# Substitutions in a nanobody directed at a Holdemania phage terminase small subunit

The target is a P27 family phage terminase small subunit from Holdemania, and the sequence used may cover just one domain. The site considered here is mostly helical, with some adjoining loop, and mixes nonpolar, polar and charged side chains.

Target sequence: MKKAGYKKKIIAACEQAGTYRPFFDEPINQLAEIMELRETAMKQFKKSGSKSVIVKATPSGPVPIKNPELSLIDNLTRTALSYWRDLGLTPSGLKKIDEKSMKQKKKSVLAEALNGF

Starting binder, a 126-residue nanobody (VHH): DVQLVESGGGLVQAGGSLRLSCAASGFTLSNYIMYWGRQAPGKGREWVSGIMAQSGAPAYASSVKGRFTISRDNAKNTLYLQMNNLKPEDTALYYCVKERGSGGGSRGTLSDFDYWGQGTQVTVSS

Numbering is sequential along each chain and follows no antibody scheme. All structures and binding outcomes here are computed, and only experiments could confirm them. Each variant is built on, and compared with, the best design so far, called the template.

## Tyrosine 35 to leucine

The starting design has no reliable modelled pose, so no contacts can be assigned to its CDR1 residue Tyr35. Grafting tyrosine 35 to leucine onto it improves its predicted grip on the target.

Leu35 rests against target Phe23, and its smaller, nonpolar side chain may fit more easily beside that ring. This variant becomes the template.

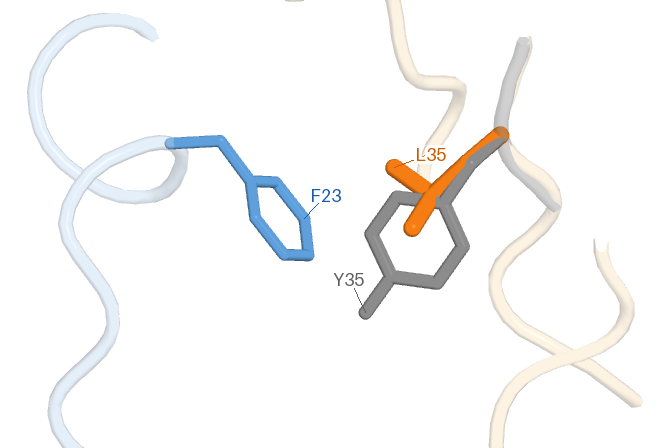
Tyrosine 35 to leucine, with the old binder overlaid on the new pose, the old side chain in gray, the new one in orange and target Phe23 in blue. Each close-up shows one of several predicted models, with close polar atoms joined by dashes; the text counts only contacts that most of the models share.

## Arginine 107 to threonine

Binder Arg107, in CDR3, makes no consistent contact with the target. The predicted outcome of arginine 107 to threonine is essentially no change in engagement.

Thr107 also finds no lasting partner, which probably explains the tolerance, although the pose moves and binder Ala59 leaves target Pro27. The template keeps arginine.

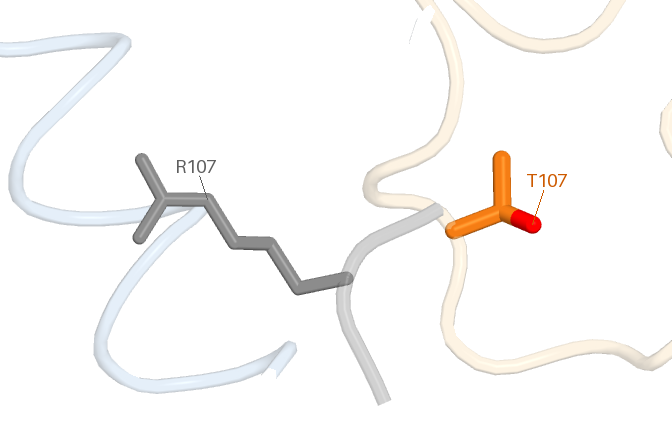
Arginine 107 to threonine, with the old binder overlaid on the new pose and no target residue near enough to draw.

## Leucine 35 to phenylalanine

Binder Leu35 lies against target Phe23. Predicted binding after leucine 35 to phenylalanine is weaker.

The variant cannot be placed reliably. With both tyrosine and phenylalanine faring worse than leucine, a bulky, rigid ring seems less suited to this position. Leu35 stays.

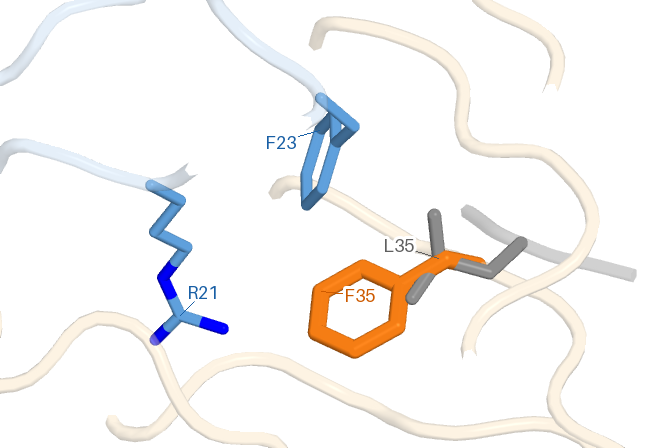
Leucine 35 to phenylalanine, with target Arg21 and Phe23.

## Serine 106 to threonine

Binder Ser106, in CDR3, only grazes target Gly18. The serine 106 to threonine form is predicted to grip the target about as tightly as the template.

Thr106 has no persistent contact, suggesting that the brush with Gly18 contributes little. The substitution is not carried forward.

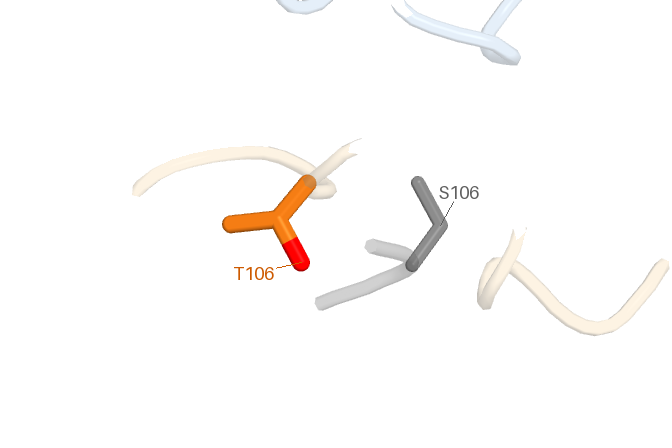
Serine 106 to threonine, with the old binder overlaid on the new pose and no target residue within drawing range.

## Methionine 52 to tyrosine and alanine 59 to methionine

In the binder's CDR2, Met52 sits against target Phe24, Pro27 and Asp86, while Ala59 meets target Phe23 and Pro27. Introducing methionine 52 to tyrosine and alanine 59 to methionine greatly loosens the predicted grip.

No dependable pose emerges. Both side chains grow and may crowd a close-fitting surface, but their effects cannot be separated. Neither is kept.

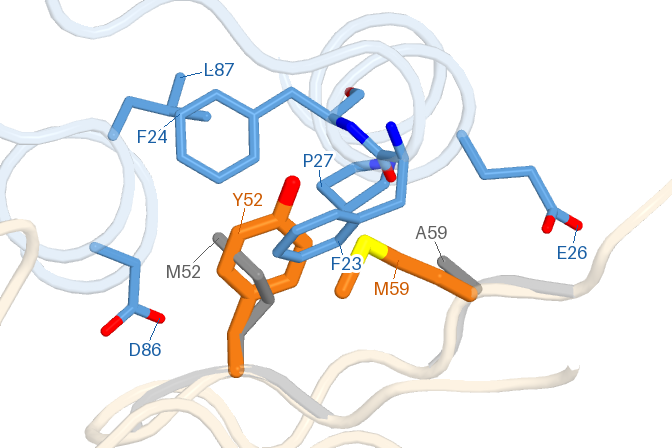
Methionine 52 to tyrosine and alanine 59 to methionine, overlaid on the earlier pose, with target Phe23, Phe24, Glu26, Pro27, Asp86 and Leu87.

## Methionine 52 to phenylalanine

Here binder Met52, which touches target Phe24, Pro27 and Asp86, changes alone. The computed outcome of methionine 52 to phenylalanine is a loss of engagement.

The pose is too uncertain to assign contacts. Both residues are hydrophobic, so methionine's advantage may lie in a flexible chain that adapts to an uneven surface. The template retains it.

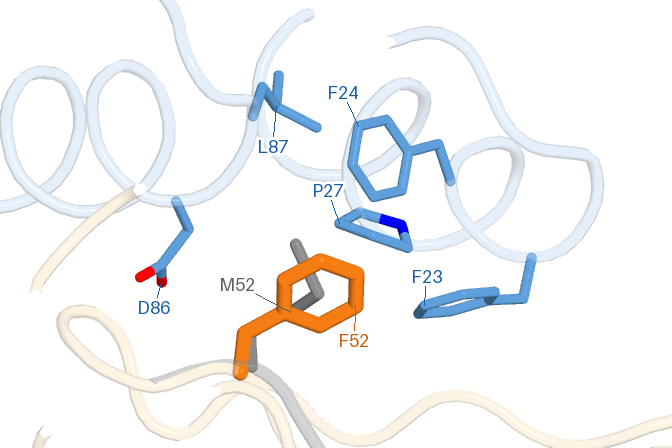
Methionine 52 to phenylalanine, with target Phe23, Phe24, Pro27, Asp86 and Leu87.

## Alanine 53 to threonine and serine 55 to histidine

Binder Ala53 and Ser55, in CDR2, both hydrogen-bond through their backbones to target Asp86. Ser55 also bonds to it through its hydroxyl and lies against target Ser82 and Tyr83. Modelled binding after alanine 53 to threonine and serine 55 to histidine is weaker.

The binder has no well-defined placement. Larger side chains may hold the loop away from Asp86, though either substitution could be responsible. Both are set aside.

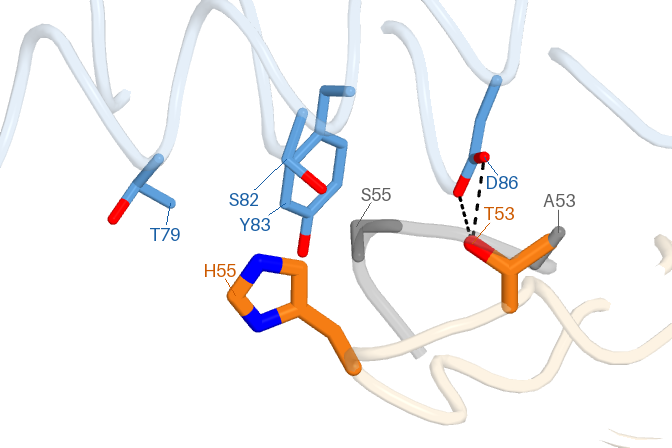
Alanine 53 to threonine and serine 55 to histidine, with target Thr79, Ser82, Tyr83 and Asp86.

## Isoleucine 33 to valine

Binder Ile33, in CDR1, leans on target Phe23 and Phe24. The isoleucine 33 to valine form is expected to grip the target less tightly.

No reliable pose results. Valine is one carbon smaller and may give up reach without offering another interaction in return. The template is unchanged.

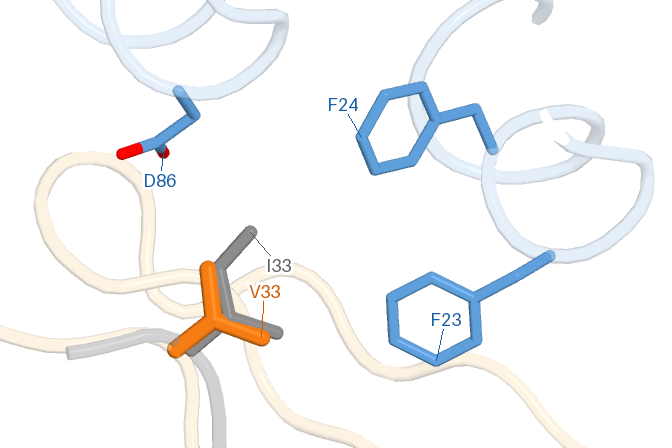
Isoleucine 33 to valine, with target Phe23, Phe24 and Asp86.

## Alanine 57 to tyrosine and proline 58 to threonine

In the binder's CDR2, Ala57 touches target Tyr83, and Pro58 skims target Glu26, Pro27 and Gln30. Grafting alanine 57 to tyrosine and proline 58 to threonine onto the template improves its modelled grip.

Tyr57 hydrogen-bonds to target Glu26 and spreads across Glu26, Pro27, Gln30 and Tyr83, whereas Thr58 only grazes Glu26. The pose adjusts, and binder Ala59 trades Pro27 for Glu26. The gain could reflect the ring's broader contact or a backbone freed from proline's constraint. Both substitutions enter the template.

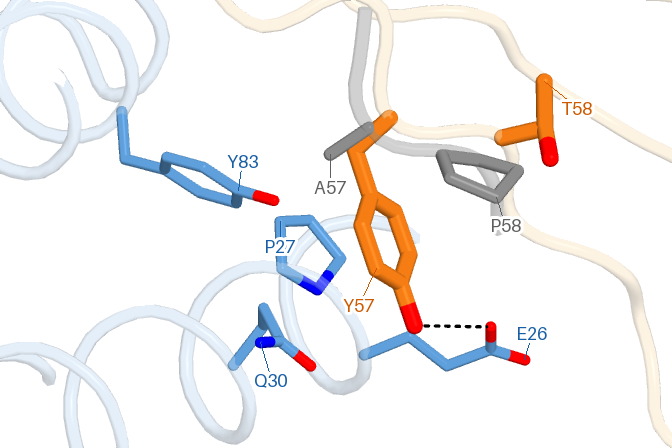
Alanine 57 to tyrosine and proline 58 to threonine, with target Glu26, Pro27, Gln30 and Tyr83.

## Glutamate 99 to proline

Binder Glu99, in CDR3, forms a salt bridge with target Arg21. The predicted outcome of glutamate 99 to proline is a large loss of engagement.

Pro99 still touches Arg21 but cannot pair with its charge. In the altered pose, binder Asp114 forms a salt bridge with Arg21 and binder Met52 reaches target Phe23, without making up the difference. The missing charge, proline's backbone restriction or both may be responsible. Glu99 stays.

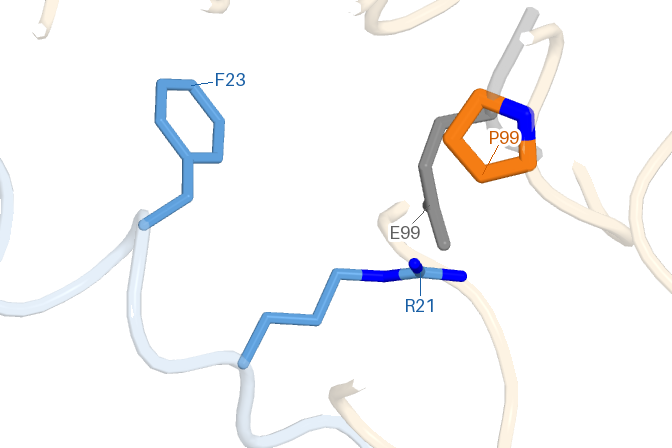
Glutamate 99 to proline, with target Arg21 and Phe23.

## Leucine 35 to tyrosine and tyrosine 57 to alanine

Binder Leu35 contacts target Phe23, while binder Tyr57 bonds to target Glu26 and also covers Pro27, Gln30 and Tyr83. Computed binding after leucine 35 to tyrosine and tyrosine 57 to alanine is weaker.

Tyr35 touches Phe23 and hydrogen-bonds to target Arg21, and Ala57 retains only Tyr83. The binder repositions, bringing its Trp47 against target Pro22 and its Met52 and Ala59 against Phe23. Added contacts evidently need not mean improvement, and this pair alone cannot show which reversion is costly. Neither is adopted.

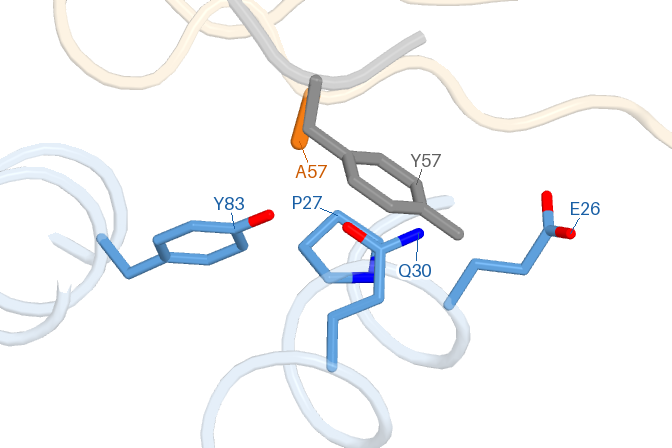
Tyrosine 57 to alanine, with target Glu26, Pro27, Gln30 and Tyr83.

## Serine 55 to isoleucine and glutamate 99 to glutamine

Binder Ser55 hydrogen-bonds to target Asp86 and touches Ser82 and Tyr83, and binder Glu99 pairs with target Arg21. The form carrying serine 55 to isoleucine and glutamate 99 to glutamine is predicted to grip far less tightly.

Its placement is unresolved. Losing the hydroxyl that serves Asp86, the charge that serves Arg21 or both is a plausible cause. The template stands.

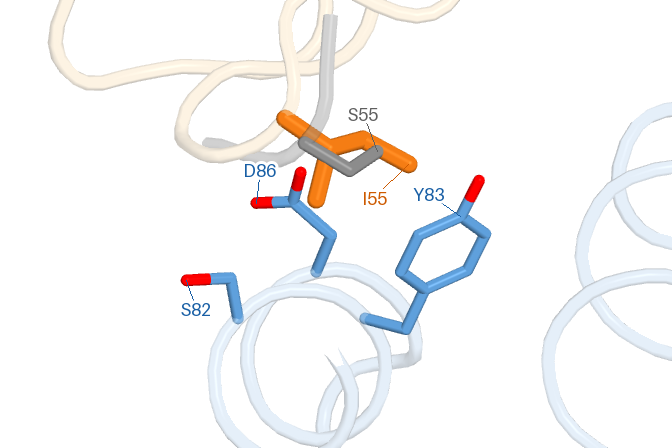
Serine 55 to isoleucine, with target Ser82, Tyr83 and Asp86.

## Isoleucine 33 to tyrosine and alanine 53 to histidine

Binder Ile33 meets target Phe23 and Phe24, and in this template binder Ala53 only brushes target Asp86. Introducing isoleucine 33 to tyrosine and alanine 53 to histidine sharply loosens the computed grip.

No trustworthy pose is obtained. Either new ring may be too large for the space near Phe24 and Asp86. Both are discarded.

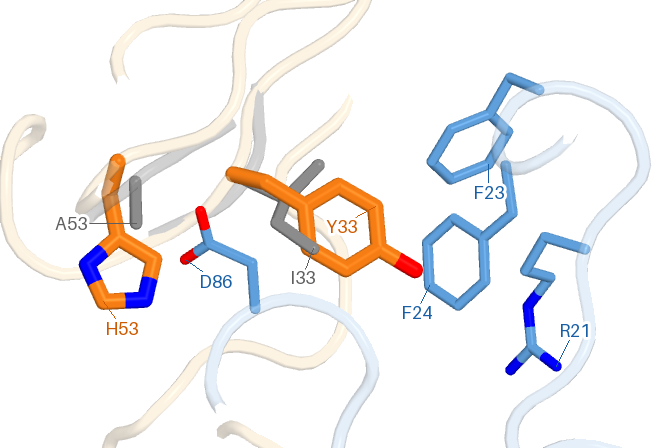
Isoleucine 33 to tyrosine and alanine 53 to histidine, overlaid on the earlier pose, with target Arg21, Phe23, Phe24 and Asp86.

## Tyrosine 57 to alanine

Binder Tyr57, which bonds to target Glu26 and lies across Pro27, Gln30 and Tyr83, now changes alone. The modelled outcome of tyrosine 57 to alanine is little or no change in engagement.

The pose moves, with Ala57 touching Pro27 and Tyr83 and binder Ala59 gaining target Phe23. The ring thus appears dispensable despite its contacts. By inference, the double reversion suffers mainly from Tyr35, and the earlier paired gain may owe more to replacing binder Pro58. The template keeps Tyr57.

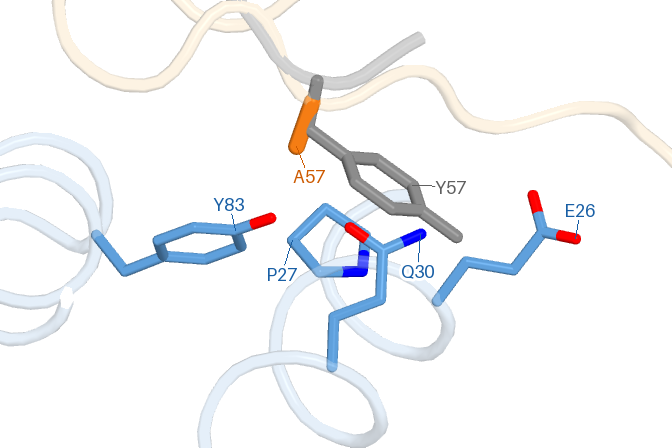
Tyrosine 57 to alanine, shown beside target Glu26, Pro27, Gln30 and Tyr83.

## Isoleucine 33 to asparagine

Binder Ile33 makes nonpolar contact with target Phe23 and Phe24. Predicted binding after isoleucine 33 to asparagine is stronger.

Asn33 keeps Phe23, gives up Phe24 and hydrogen-bonds to the backbone of target Asp86. As the pose adjusts, binder Met52 gains Phe23 and binder Asp114 forms a salt bridge with target Arg21. The amide probably helps by supplying a bond that neither isoleucine nor valine can make with its side chain. This variant becomes the template.

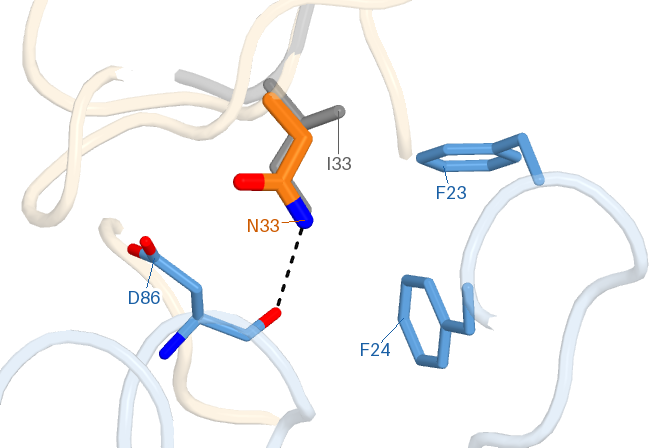
Isoleucine 33 to asparagine, with target Phe23, Phe24 and Asp86.

## The design with Asn33, Leu35, Tyr57 and Thr58

The best design overall combines these four substitutions. Its predicted binding is far better than that of the starting nanobody, and its interface is modelled with moderate confidence.

Final sequence: DVQLVESGGGLVQAGGSLRLSCAASGFTLSNYNMLWGRQAPGKGREWVSGIMAQSGYTAYASSVKGRFTISRDNAKNTLYLQMNNLKPEDTALYYCVKERGSGGGSRGTLSDFDYWGQGTQVTVSS

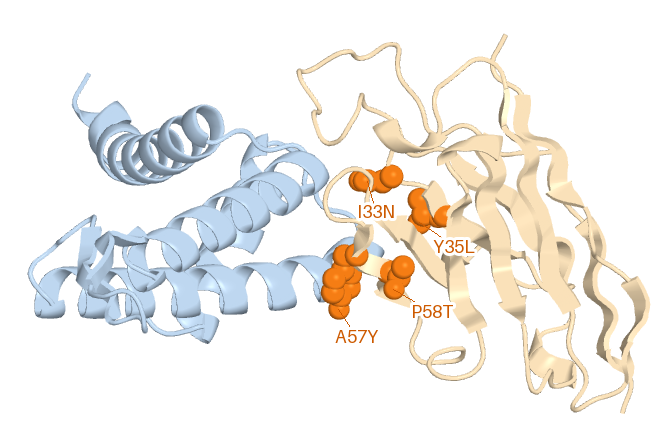
The whole final complex, with the target in pale blue, the binder in pale orange and the side chains that differ from the start as orange spheres.

The predictions favor a binder that covers target Phe23, Phe24 and Pro27 with moderately sized nonpolar side chains, leucine at 35 and methionine at 52, alongside framework Trp47. Around that patch they favor matched polar partners. Binder Asn33, Ser55 and the Gln54 backbone hydrogen-bond to target Asp86, while acidic Glu99 and Asp114 pair with target Arg21. Target Glu26 is met by binder Tyr57 and by framework Tyr60 and Lys65, although the framework contributions are untested.

Binder position 57 accepts alanine or tyrosine beside Thr58, and threonine at 106 or 107 makes little predicted difference. The predictions disfavor aromatic rings at binder positions 35 and 52, valine at 33 and proline at 99. On the less certain evidence of paired substitutions, they also argue against bulky residues at 33, 53, 55 and 59, and against neutralizing Glu99.